# Reshaping a nanobody against a small lipoprotein

A histidine, the only one in this lipoprotein, sat in a loop beside the strands that formed most of the site. Our binder was a nanobody that met this surface with its CDR loops and framework.

The target: MKKLLVIAALLSLTACSKVSIENYEKISVGMEKAELEKVLGSADSCEEKTLHTNCVWGNESKNITVTLVSDRVTLFSKKGL

The starting nanobody: QVQLVESGGGLVQPGGSLRLSCAASGFTISKHGMSWVRQAPGEGFEWVSSIPASGSVTDGDSAKGRFTTSRDDAKNTLYLQMSNLQPEDTGVYYCATLHRDSRGKTKVSWGQGTQVTVSS

Predicted starting complex, target first:
Amino acid sequence: MKKLLVIAALLSLTACSKVSIENYEKISVGMEKAELEKVLGSADSCEEKTLHTNCVWGNESKNITVTLVSDRVTLFSKKGL
Amino acid sequence: QVQLVESGGGLVQPGGSLRLSCAASGFTISKHGMSWVRQAPGEGFEWVSSIPASGSVTDGDSAKGRFTTSRDDAKNTLYLQMSNLQPEDTGVYYCATLHRDSRGKTKVSWGQGTQVTVSS
Repeated sequence: MKKLLVIAALLSLTACSKVSIENYEKISVGMEKAELEKVLGSADSCEEKTLHTNCVWGNESKNITVTLVSDRVTLFSKKGL
Repeated sequence: QVQLVESGGGLVQPGGSLRLSCAASGFTISKHGMSWVRQAPGEGFEWVSSIPASGSVTDGDSAKGRFTTSRDDAKNTLYLQMSNLQPEDTGVYYCATLHRDSRGKTKVSWGQGTQVTVSS
């Protein structure tokens, strides 16, 4: 019955994403985590492992993934941009 | 199944050279960023260098001027040419890549490492 209200709320959340090709092109290997977060904002999730930390910005269809070793960018990739 | 196998480590004297190899299987290295990382005995991990899927090699501070990272797409192999080695370069050297698993989740894979020992 009130399906339209839920759709409007979901659309407003996606408009604030910094996950874009323009921002992806600003990422450099060797960049410190603090500098990376100035470009992309806080990560949506991070998974800490013994050798590295893997952080993701975005959702399953449109995202940027960055691998950090000792708080430095070592690898990164994009999906859906 | 993604697999990375490092080789080429060994014992060398200060000032010596070694060429490390990272043989990749289960994916095509030319389509993925690749990285070298090392760990000295009793220390944390240190980034050595990376080569992105597109773009130039970027070296960490310890590698600048002494180490060269390259890849051979035909052999699906990443290389680290090390020169002017010093005792502080002693450690286990690992290669790594980002890849997507069967669920589409991006994961990091590491090799088992190869030991480099620089000692007179």

Numbering runs sequentially along each chain rather than by an antibody scheme. Every structure and outcome here was computed, and none was checked by experiment. Each candidate was built on, and compared with, the best design so far, which we'll call the template.

## 1. S50→F

We began in CDR2, where the binder's S50 touched target V29 and hydrogen-bonded to the backbone of T74. Phenylalanine made a poorer predicted binder, with no reliable placement on the target. The ring was probably too bulky.

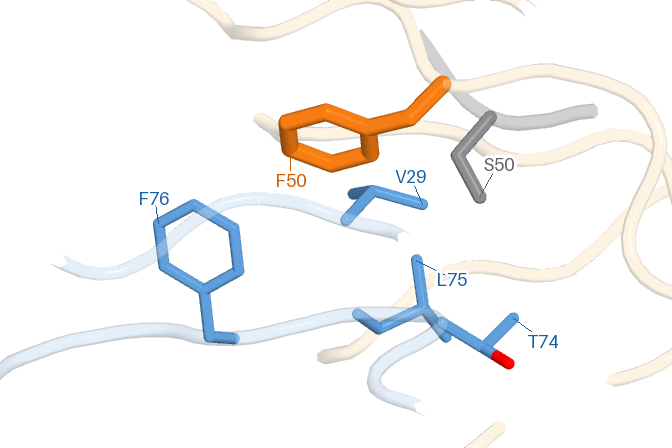
S50→F near target V29, T74, L75 and F76, with the old side chain gray, the new one orange and target residues blue. Only one of the repeated predictions is pictured each time, with dashes for its possible hydrogen bonds; only those that persist from model to model count as bonds in the text.

## 2. S35→K and R100→L

In CDR1, S35 rested against target L75. In CDR3, R100 bonded to the target's K78 backbone and lay along K79, despite their like charges. The calculation disfavored the pair and left the binding mode uncertain. Lysine may have fitted badly beside hydrophobic L75, but it was never tried alone.

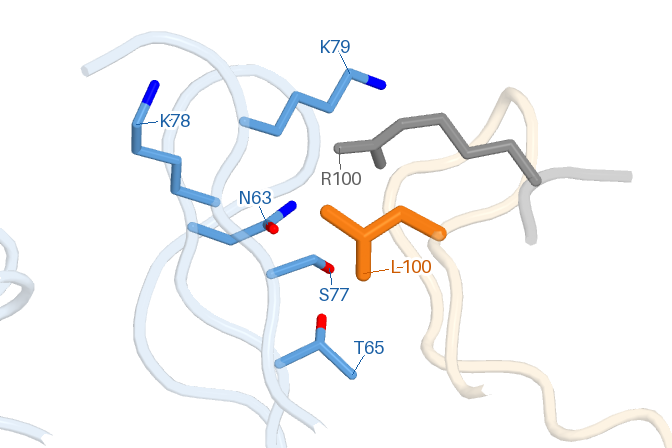
R100→L, laid onto the earlier design's pose, near target S77, K78 and K79.

## 3. S35→N and S50→T

These milder replacements altered the serines touching target L75 and V29. The result was a poorer predicted binder that found no dependable pose. Either enlarged side chain could have been responsible.

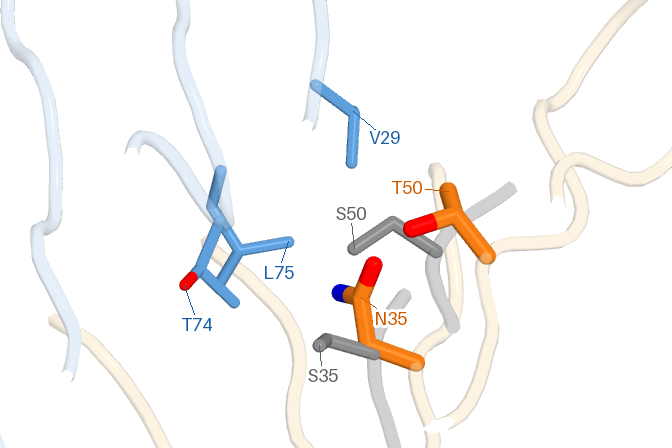
S35→N and S50→T beside target V29, T74 and L75.

## 4. S50→V

Valine removed the hydroxyl from a residue that had bonded to the target's T74 backbone. The calculation favored it, and it became the template. V50 nestled against V29 and T74, so compact nonpolar contact apparently outweighed the lost bond here.

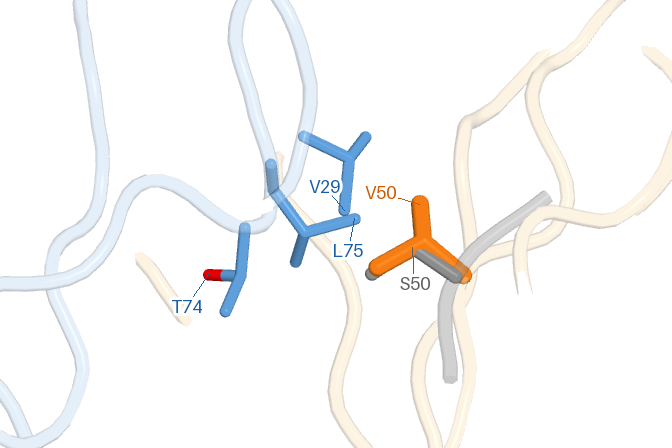
S50→V beside target V29, T74 and L75.

## 5. V50→I and R100→Y

Next, the valine against target V29 and T74 was lengthened, and the arginine at K78 and K79 became aromatic. This candidate was disfavored. I50 kept valine's partners, Y100 kept arginine's and added a hydrogen bond to S77, and binder W110 reached target V69. Those extra contacts did not explain the decline.

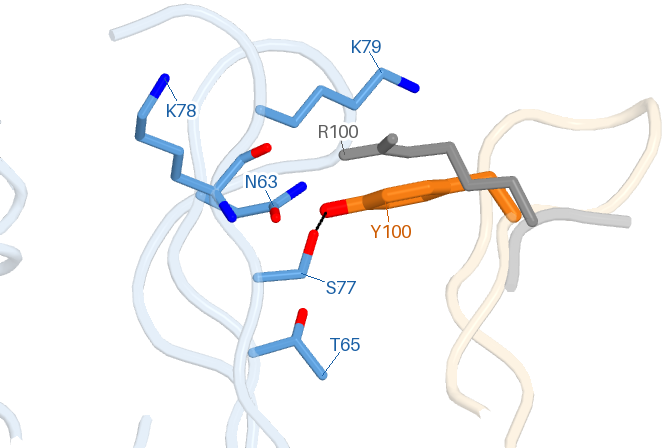
R100→Y near target S77, K78 and K79.

## 6. T97→P and V108→T

In CDR3, T97 only grazed target L75, while V108 leaned on H52 and T67. Together, the replacements gave a far poorer predicted binder, with no trustworthy pose. Proline may have distorted the base of the loop, though its effect could not be separated from threonine's.

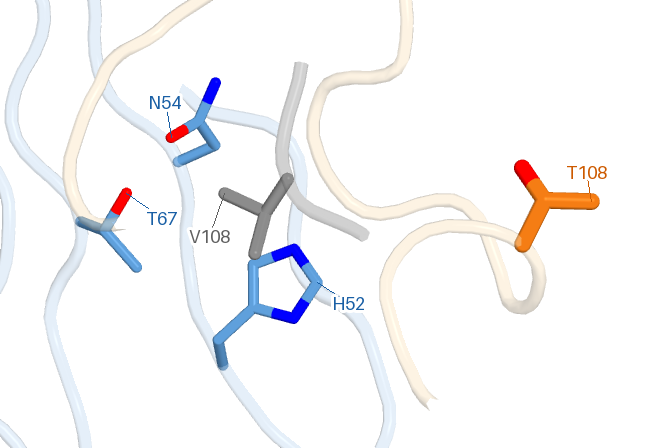
V108→T, laid onto the earlier design's pose, near target H52, N54 and T67.

## 7. G104→L

The binder's G104, also in CDR3, just brushed target K79. Leucine was disfavored, and the complex could not be modelled with confidence. Perhaps the loop needed glycine's flexibility or small size.

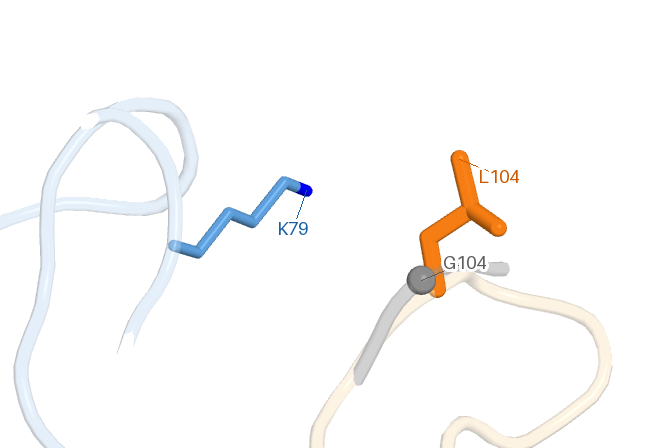
G104→L next to target K79.

## 8. V108→D

Here a negative charge replaced the valine lying against target H52 and T67. This was a better predicted binder and was carried forward. D108 formed a salt bridge with K49 and hydrogen bonds with H52 and N54, while binder G104 gained a backbone bond to K79. This polar patch seemed to suit a hydrogen-bonding partner.

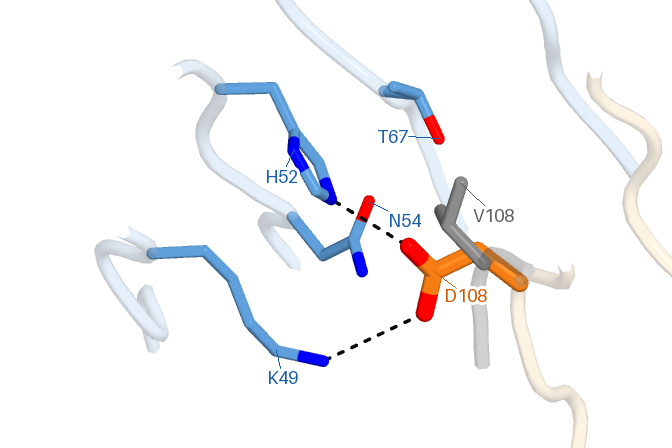
V108→D among target K49, H52, N54 and T67.

## 9. V50→I

Isoleucine now came alone, replacing the valine against target V29 and T74. The calculation disfavored it. It touched the same residues, but binder W47 lost contact with T74, suggesting that the extra carbon nudged the surfaces apart.

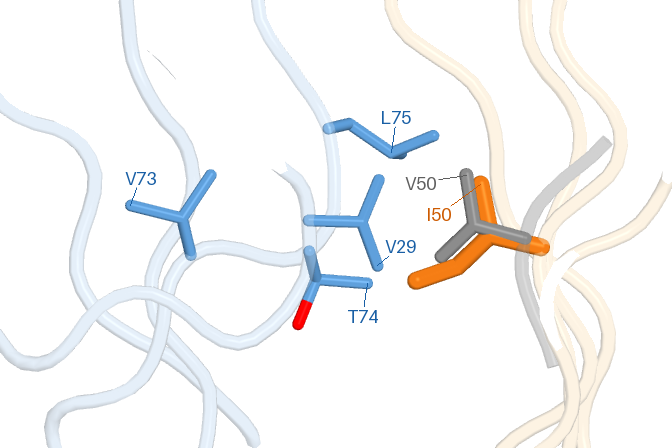
V50→I beside target V29, T74 and L75.

## 10. R100→Y

Tyrosine also came alone, in place of the arginine at target K78 and K79. A poorer predicted binder emerged, and the template stayed. Y100 preserved the K78 backbone bond and the K79 contact, so the contacts offered no clear reason.

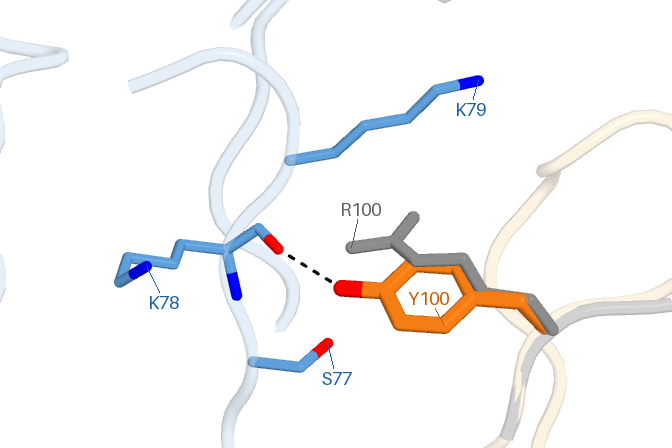
R100→Y alongside target S77, K78 and K79.

## 11. D108→H

Histidine replaced the aspartate that engaged target K49, H52 and N54. The calculation saw little difference, so aspartate remained. H108 settled against H52 and T67 without the salt bridge, implying that negative charge was only one way to serve this patch.

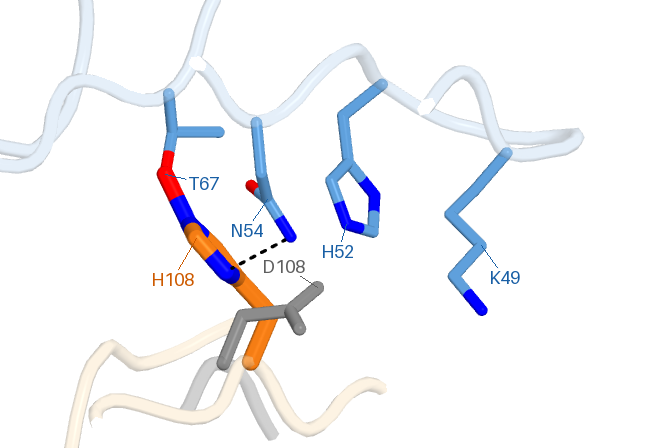
D108→H among target K49, H52, N54 and T67.

## 12. V50→L

Leucine moved the branch point outward from that of valine, which touched target V29 and T74. It was a far poorer predicted binder and had no settled pose. Taken with phenylalanine and isoleucine, this pointed to a tight limit on size.

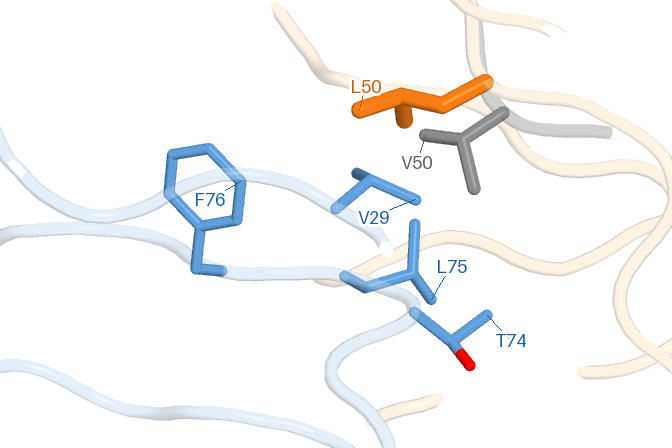
V50→L near target V29, T74, L75 and F76.

## 13. P52→Q

The binder's P52, in CDR2, had no consistent contact with the target. Glutamine was favored and entered the template. It only skimmed target V29 and F76, too little to explain the gain; removing proline may have relaxed the loop.

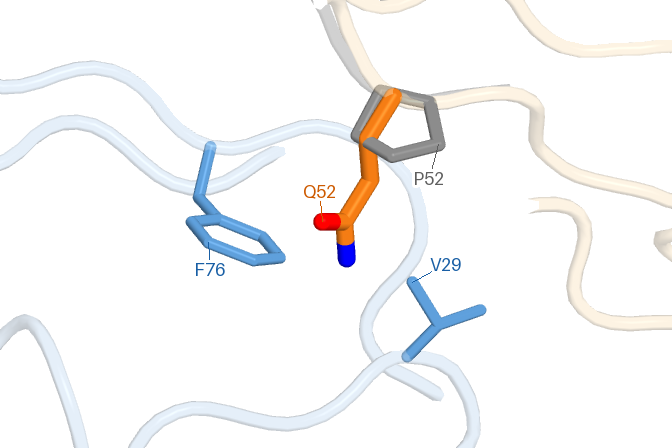
P52→Q near target V29 and F76.

## 14. R100→W

Tryptophan took over from the arginine that bonded to the target's K78 backbone and lay along K79. The calculation disfavored this candidate. W100 lost that bond and made only glancing contact with S77, K78 and K79, as though the rigid ring could not settle there.

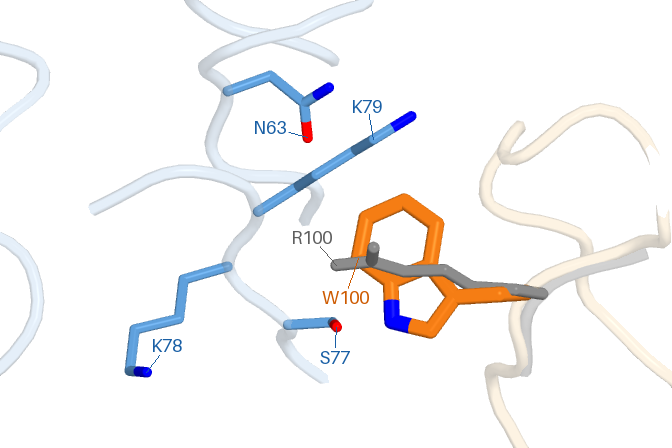
R100→W near target S77, K78 and K79.

## 15. V50→S

The original serine returned in place of the valine against target V29 and T74. Predicted binding was about level, and valine stayed. S50 touched V29 and regained its T74 backbone bond; binder L98 reached T65 and S77, while D108 lost some contact with H52. Valine's earlier advantage apparently depended on its surroundings.

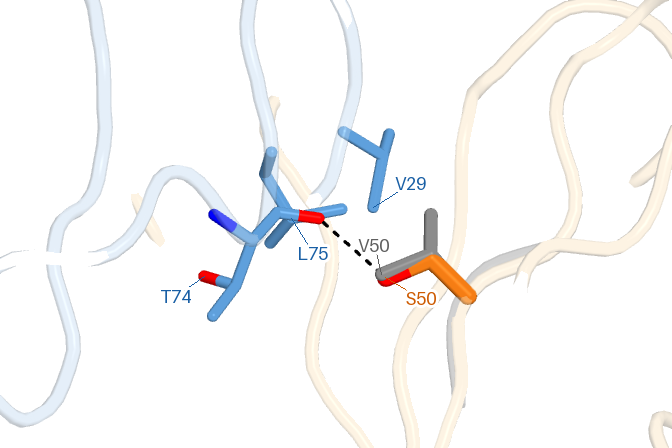
V50→S beside target V29, T74 and L75.

## 16. G33→L and V50→S

In CDR1, G33 scarcely reached target L75. Its replacement came with serine again displacing the valine at V29 and T74. This was a far better predicted binder and became the template.

L33 lay against target V29, L75 and F76, while S50 retained only V29. Binder S35 now bonded to the T74 backbone, F45 took over V69 from V37 and W47, and T58 left V29. Since serine alone had changed little, leucine probably drove the gain by covering hydrophobic surface that glycine had left open.

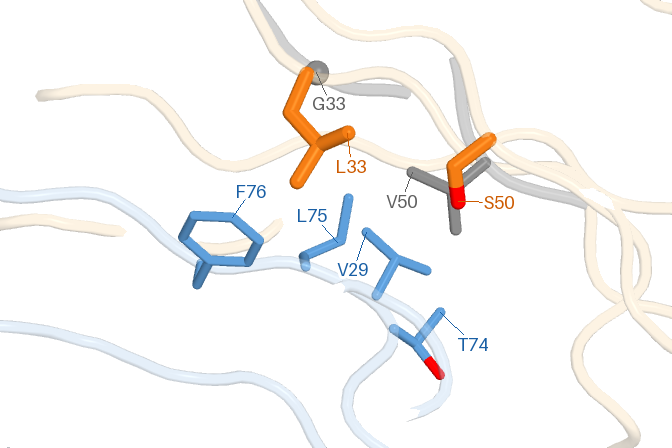
G33→L and V50→S beside target V29, T74, L75 and F76.

## 17. S50→A and R100→L

The binder's S50 touched target V29, and R100 still engaged K78 and K79. Replacing both left predicted binding essentially unchanged, and the template stood. A50 kept V29, whereas L100 lost the backbone bond and hardly reached K79. Neither the hydroxyl nor the arginine seemed indispensable in this setting.

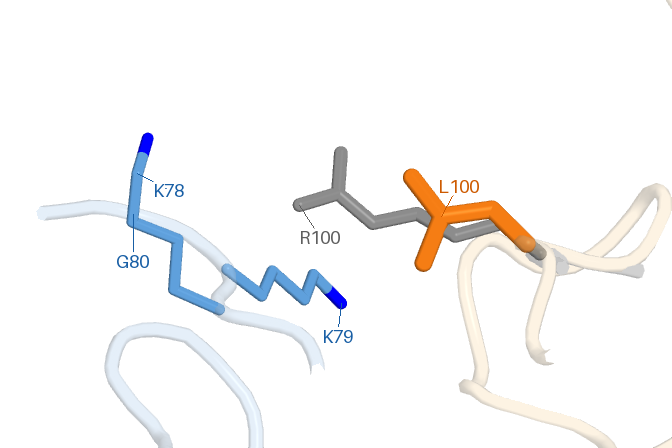
R100→L near target K78, K79 and G80.

## What this target wanted

The best design was candidate 16, carrying G33→L, P52→Q and V108→D, with position 50 back at serine. It was a far better predicted binder than the start, with a confidently modelled interface.

Its sequence: QVQLVESGGGLVQPGGSLRLSCAASGFTISKHLMSWVRQAPGEGFEWVSSIQASGSVTDGDSAKGRFTTSRDDAKNTLYLQMSNLQPEDTGVYYCATLHRDSRGKTKDSWGQGTQVTVSS

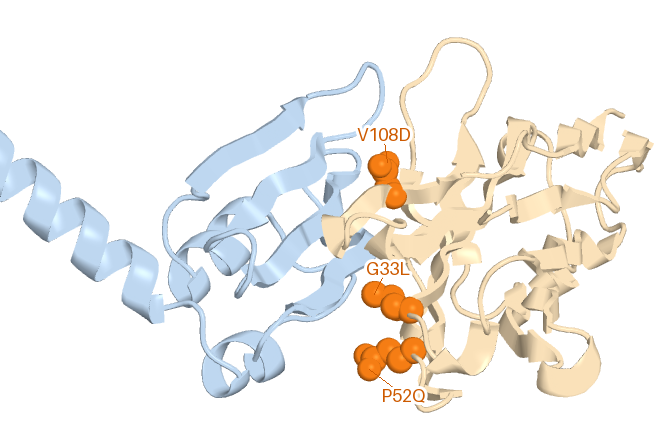
The final complex, with the target pale blue, the binder pale orange and side chains that differ from the start as orange spheres.

The predictions favored hydrophobic cover for target V29, L75 and F76, supplied by leucines at binder positions 33 and 98. Framework residues F45, W47 and W110, never varied, extended the interface over target L51, V69, G30, T74 and H52. Position 50 suited something small: serine, valine or, in one paired test, alanine. Serine at 35 bonded to the target backbone, and glutamine at 52 was preferred to proline.

At the polar edges, the predictions favored aspartate at 108, with histidine comparable. In the final model, D108 bonded to target H52 and N54 without the K49 salt bridge, while binder K105 paired with target E60. Arginine at 100 and glycine at 104 held the backbone around target K78 and K79, although leucine at 100 was tolerated in the final setting.

The calculation disfavored isoleucine, leucine and phenylalanine at 50, tyrosine and tryptophan at 100, and leucine at 104. Larger residues at 35 and proline at 97 remained suspect, having appeared only in disfavored pairs.